Scientist: The site on this DUF6884 domain-containing protein from Flavobacteriales mixes oily side chains with charged ones, across strands and helices. How does a binder cover the first kind without stranding the second away from water? Ours is a nanobody, numbered sequentially along the chain rather than by an antibody scheme.

The target is: MLAYCTYCSAKKTHSEELLPAIDLYKSERITAVFNLAKTECRRFLILSGKLGVIEPYQKIDYYDHLLKPSEVDGHAELVASQLKEKKISQLVFFMNSITHDKNIKPYADCIIKAAAKSQISIEFRDAPFSD

The starting nanobody is: QVQLQESGGGLVQAGGSLRLSCAASGRTSSIKSVGWFRQAPGKEREFVATIILRFDIPYYTDSVKGRFTISRDNAKNTVYLQMNSLKPDDTAVYYCAAVLGGNGLRERPEYYDYWGQGTQVTVSS

Structure prediction before any mutation:
Amino acid sequence: MLAYCTYCSAKKTHSEELLPAIDLYKSERITAVFNLAKTECRRFLILSGKLGVIEPYQKIDYYDHLLKPSEVDGHAELVASQLKEKKISQLVFFMNSITHDKNIKPYADCIIKAAAKSQISIEFRDAPFSD
Amino acid sequence: QVQLQESGGGLVQAGGSLRLSCAASGRTSSIKSVGWFRQAPGKEREFVATIILRFDIPYYTDSVKGRFTISRDNAKNTVYLQMNSLKPDDTAVYYCAAVLGGNGLRERPEYYDYWGQGTQVTVSS
Repeated sequence: MLAYCTYCSAKKTHSEELLPAIDLYKSERITAVFNLAKTECRRFLILSGKLGVIEPYQKIDYYDHLLKPSEVDGHAELVASQLKEKKISQLVFFMNSITHDKNIKPYADCIIKAAAKSQISIEFRDAPFSD
Repeated sequence: QVQLQESGGGLVQAGGSLRLSCAASGRTSSIKSVGWFRQAPGKEREFVATIILRFDIPYYTDSVKGRFTISRDNAKNTVYLQMNSLKPDDTAVYYCAAVLGGNGLRERPEYYDYWGQGTQVTVSS
């Protein structure tokens, strides 16, 4: 199964209740990739710095965590197991250039390492917006 | 058409460093990735590293991770391979190559559309 994927956002909705991931992250980029995935009948996943890959309607708590380079190896192990459980065989990862925002690099490194561990092919596409 | 020219090879002692350059000319805007491969005598050409230019995504074979760094200079249409902590097993002819089709990670030589002539790297003990 092919999935479209993009990384989470720092800007989030504050709530005492669990929110669907798509409602928690305040990002035009994430919304646009989600809508594109729906239009093209593709699965959509969000790469969280804390939770691994999550589904758009998965209810999650507010959190404030930027994935650090030192965490990438462990996070990639989690993501690899999640991708296998979800039966994902191909990924298209939507991102902005790492040169423009260095905070993207751990997320890119994570998804690349996870794809390699799971023997999943990965392609990269321009995200329609930046945060 | 795309032309690639490697430079920066040579003889270096184990533990030393070299920086290889891959200068691209022609229709360089068509290039999606630049990779480095190497071939030791009697062996098949093997993948070393690649960079997806649009996103600045580097990817390395396991044996060079932490020692080699791939980078680029857009103004000069040049991709670099910084090789640190060199070992005798790194001795090979190094080739740069370009992918014009898509922004996937490509480790297999069959995906590369244009190739340089190669530059010799020799690591002595």

Colleague: It uses two loops, CDR2 and CDR3, which meet around the target's Phe124. All structures here are modelled, and all effects on binding are predicted from them, not measured.

Scientist: What happens with I52M and I57V in CDR2, plus G104D in CDR3?

Colleague: That variant ranks worse than the start. Originally, the binder's Ile52 and Ile57 both rest against target Phe124, Ile57 also meets target Met95, and the Gly104 backbone hydrogen-bonds to target Glu123. The variant has no reliable pose, so its contacts are unknown, and no single mutation can take the blame.

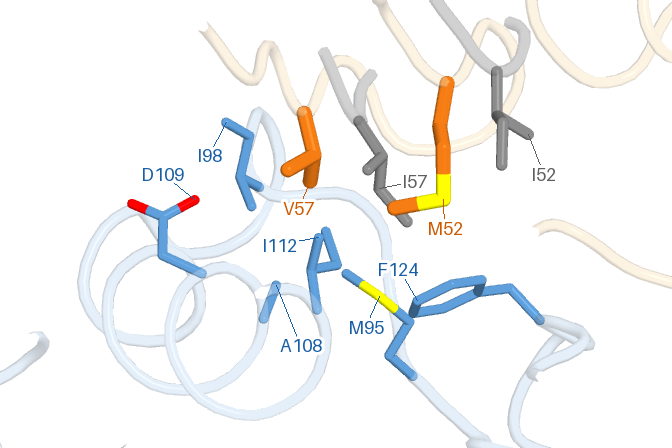
I57V and I52M near target Met95, Ile112 and Phe124, with old side chains gray, new ones orange and target residues blue. The close-ups each come from a single predicted structure, whose polar contacts are dashed; only those that persist from model to model count as bonds in the text.

Scientist: And I57V alone?

Colleague: It ranks about the same, so the start remains the running best. Valine, one carbon smaller, keeps target Met95 but loses Phe124, as does the binder's Leu105. That much trimming appears tolerable.

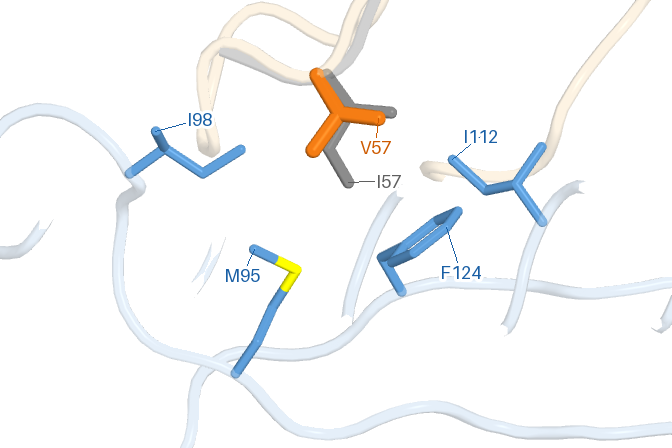
I57V beside target Met95, Ile98, Ile112 and Phe124.

Scientist: How about I52F and D56S in CDR2, with N103S in CDR3?

Colleague: Together they rank far worse. In the start, besides Ile52's packing, the binder's Asp56 hydrogen-bonds to target Ser97 and Thr99, while its Asn103 lies against target Phe124 and pairs with it backbone to backbone. No dependable pose emerges to show which disturbance matters.

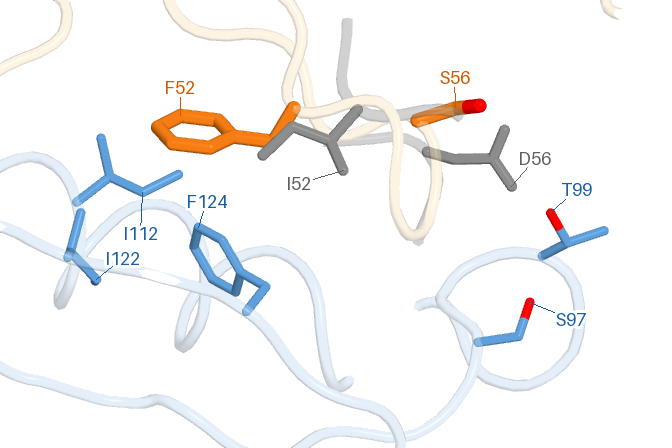
I52F and D56S with target Ser97, Thr99 and Phe124.

Scientist: What does I52T do by itself?

Colleague: It ranks far worse, with no convincing placement on the target. Threonine is branched like isoleucine, but smaller and polar. I infer that the ring of target Phe124 needs a substantial hydrophobic neighbour here.

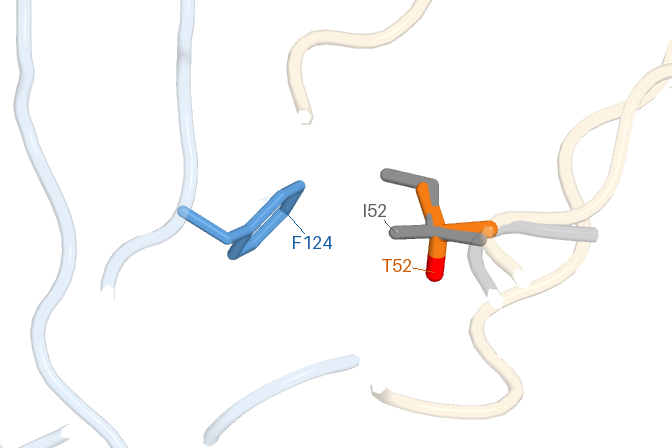
I52T next to target Phe124.

Scientist: And N103R on its own?

Colleague: This also ranks far worse, and its pose is uncertain. Arginine could in principle make asparagine's backbone bond to target Phe124, so the trouble may be fitting a long, charged side chain where the two backbones come so close.

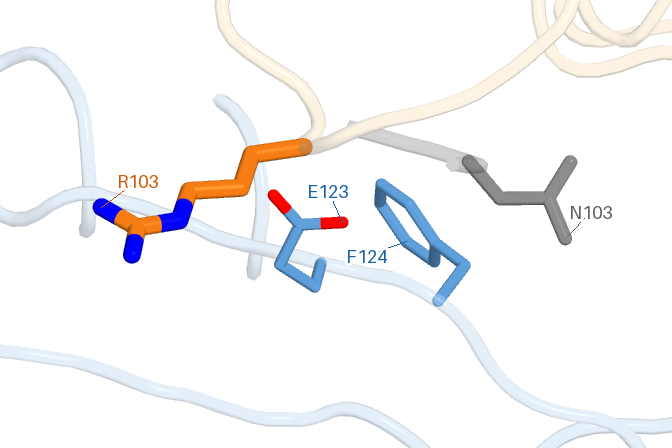
N103R, laid onto the earlier design's pose, with target Glu123 and Phe124.

Scientist: What about P58T, in CDR2?

Colleague: That ranks better and becomes the running best. Neither proline nor threonine steadily touches the target, and the binder's Leu105 loses its contact with target Phe124, so the contacts don't explain the gain. Removing proline's ring might let the backbone settle differently, but that is conjecture.

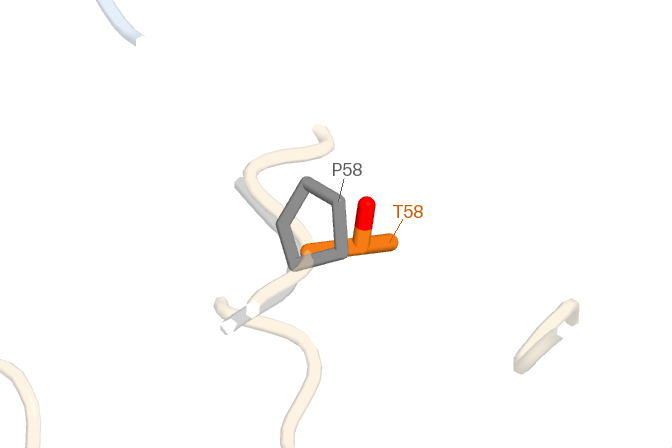
P58T, with no target residue close enough to be drawn.

Scientist: With Thr58 carried forward, suppose we add R54S, I57V and N103V.

Colleague: The variant ranks far worse than the running best and cannot be placed reliably. Serine cannot replace the salt bridge from the binder's Arg54 to target Asp126, and valine at 103 branches right beside the backbone that pairs with target Phe124. Either could hurt, but the mutations aren't separated.

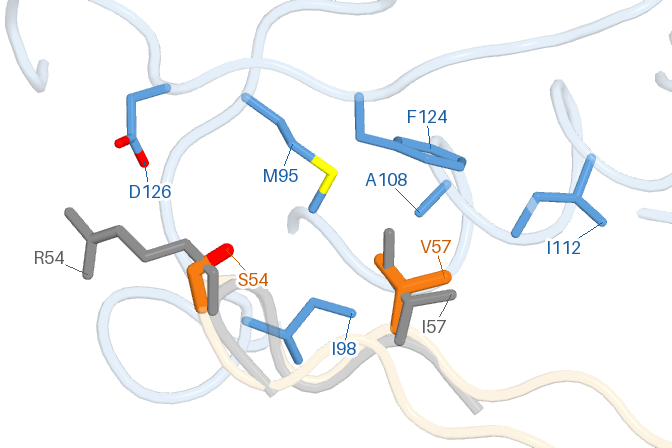
I57V and R54S with target Met95, Phe124 and Asp126.

Scientist: How does F55I fare, in CDR2?

Colleague: It ranks far worse. In the running best, Phe55 spreads across target Met95, Phe124, Arg125 and Asp126, and shares a backbone hydrogen bond with target Ile98. Isoleucine yields no trustworthy pose, which suggests that being hydrophobic is insufficient without the broad, flat ring.

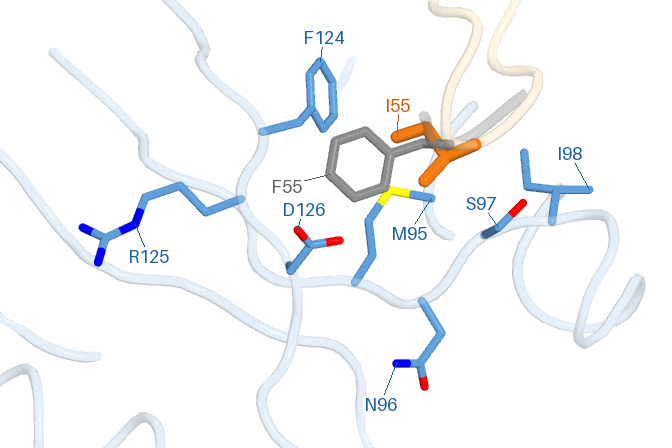
F55I, overlaid on the earlier design's pose, with target Met95, Phe124, Arg125 and Asp126.

Scientist: And a charge there, F55E?

Colleague: Again the ranking is far worse, with no settled pose. Glutamate gives up the ring and would bring negative charge near target Asp126, both plausible costs.

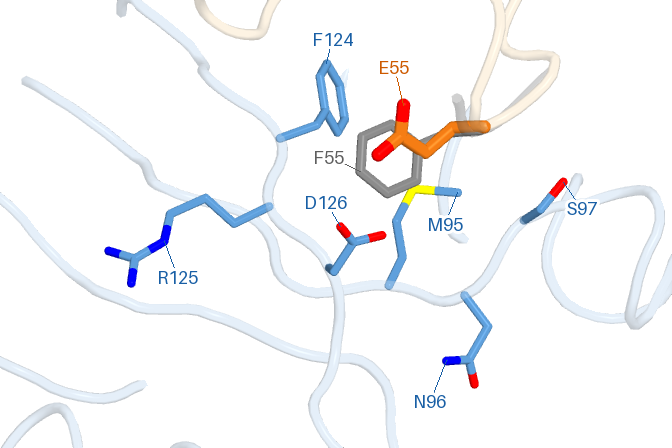
F55E, overlaid on the earlier design's pose, with target Met95, Phe124, Arg125 and Asp126.

Scientist: What if CDR2 takes R54E, F55L and I57T together?

Colleague: That combination ranks far worse. Its contacts can't be read with confidence, but it turns the partner of target Asp126 into a like charge, removes the aromatic ring, and puts a hydroxyl where isoleucine meets target Met95 and Phe124. Any of these might contribute.

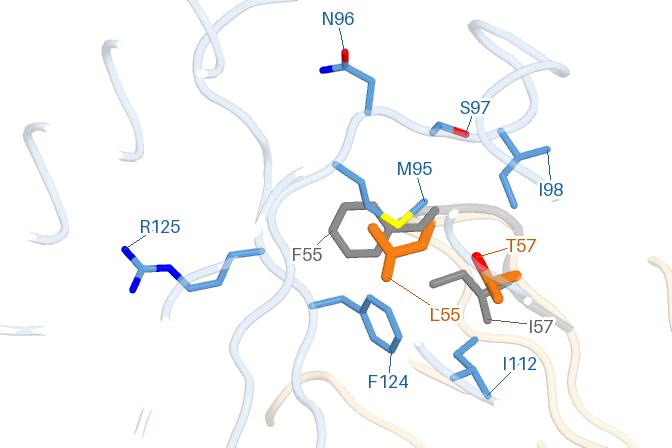
F55L and I57T, laid onto the earlier design's pose, with target Met95, Ile112 and Phe124.

Scientist: Further along that loop, what about Y59I?

Colleague: It ranks far worse. The binder's Tyr59 leans on Ile112 in a target helix, whereas the variant finds no clear position. Isoleucine probably lacks the reach or flat face needed, though the lost hydroxyl could matter too.

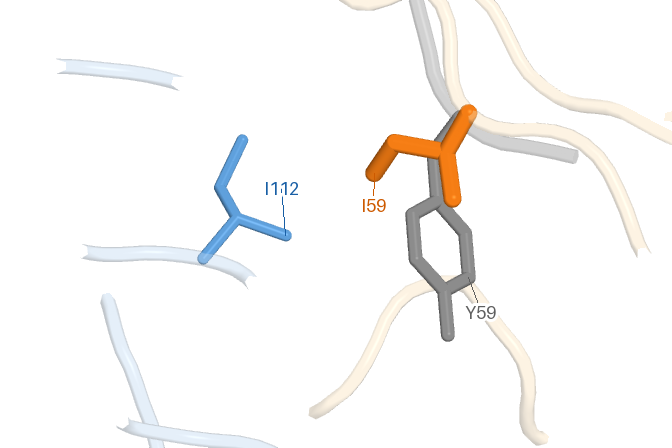
Y59I beside target Ile112.

Scientist: And reversing a CDR3 charge with R106E?

Colleague: The ranking is essentially unchanged, and the mutation isn't kept. The binder's Arg106 forms a salt bridge with target Glu123. Glutamate makes no lasting contact, and the bond from the binder's Gly104 backbone to Glu123 goes too. These links seem to add little, perhaps because water readily replaces them.

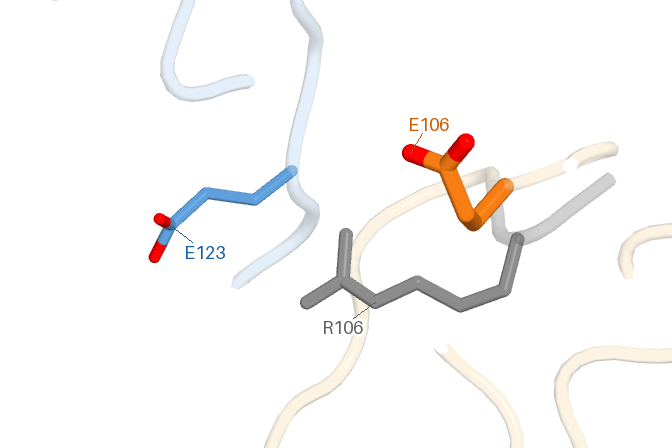
R106E with target Glu123.

Scientist: What does I57V do now that Thr58 is present?

Colleague: Here it ranks better, giving a new running best. Val57 keeps target Met95 and Phe124 and adds Ile112. The binder's Tyr59 gains target Lys113 and Ala116, and its Leu105 also reaches Ala116. The smaller side chain may let the nanobody sit closer to that helix. Since the same mutation is neutral beside Pro58, its value apparently depends on its neighbour.

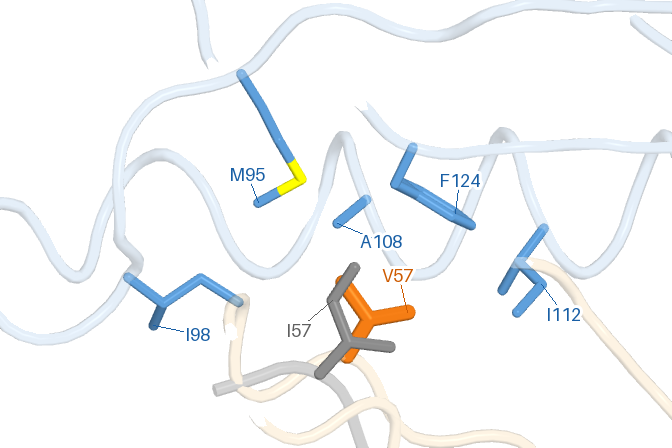
I57V among target Met95, Ile98, Ala108, Ile112 and Phe124.

Scientist: Keeping Val57 and Thr58, what about K32R in CDR1, F55Y in CDR2 and Y111E in CDR3?

Colleague: This variant ranks better, and all three are carried forward. Tyr55 retains phenylalanine's packing and adds hydrogen bonds to the side chain and backbone of target Asp126. Binder positions 32 and 111 have no persistent target contact before or after. The new hydroxyl is a tempting explanation, but no variant isolates it.

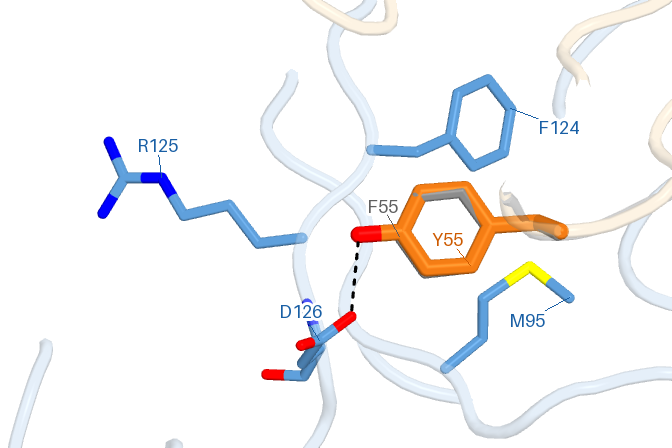
F55Y with target Met95, Phe124, Arg125 and Asp126.

Scientist: And R54H, N103R and G104N on top of that?

Colleague: They rank far worse, leaving the running best in place. There, Arg54 pairs with target Asp126, the backbones of Asn103 and Gly104 bond to target Glu123, and Asn103 also bonds to the backbone of target Phe124. The variant has no credible pose. N103R is damaging alone in the starting design and may suffice here, although mostly neutral histidine and the loss of flexible glycine could add to it.

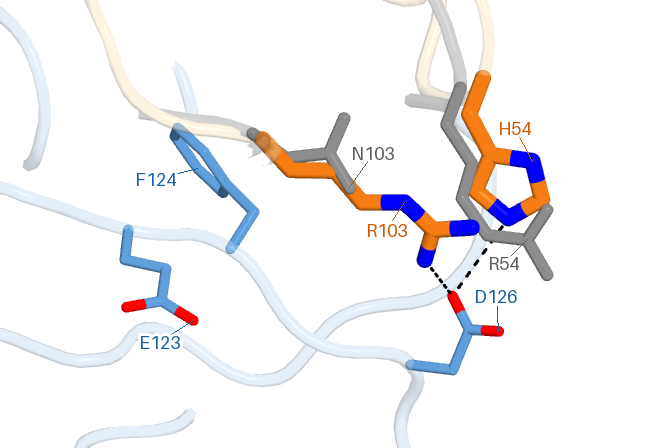
N103R and R54H with target Glu123, Phe124 and Asp126.

Scientist: Which design is best overall?

Colleague: The one carrying K32R, F55Y, I57V, P58T and Y111E. It ranks far better than the start, and its interface is predicted with confidence.

Its sequence is: QVQLQESGGGLVQAGGSLRLSCAASGRTSSIRSVGWFRQAPGKEREFVATIILRYDVTYYTDSVKGRFTISRDNAKNTVYLQMNSLKPDDTAVYYCAAVLGGNGLRERPEEYDYWGQGTQVTVSS

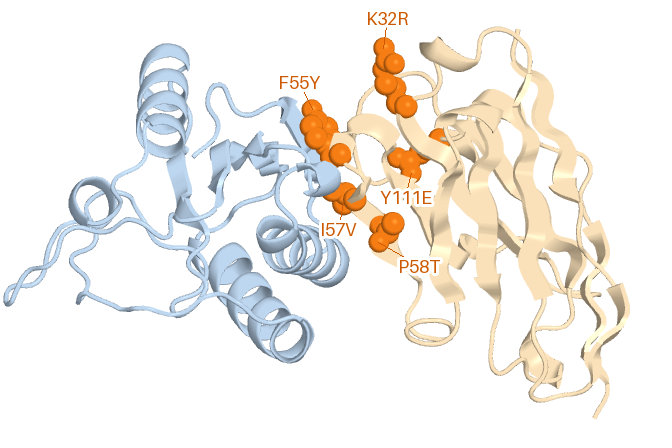
The whole final complex, with the target pale blue, the binder pale orange and side chains that differ from the start as orange spheres.

Scientist: So what does this target want from a binder?

Colleague: The predictions favor hydrophobic cover over the target's Met95, Phe124 and Ile112. On the binder, that means isoleucine at 52, an aromatic ring at 55, tyrosine at 59, and valine at 57 when threonine occupies 58. Tyrosine at 55 also offers hydrogen bonds to target Asp126, which Arg54 pairs with, though neither contribution is tested alone.

In CDR3, they favor keeping Asn103, whose backbone pairs with target Phe124 while that of Leu105 pairs with target Ile122. Arg106's salt bridge looks dispensable. Framework Lys65 forms another with target Asp73 but sits near the like charge of target Lys113, and its worth is untested.

The changes to avoid, for predicted binding, are a small polar residue at 52, loss of the ring at 55 or 59, and arginine at 103.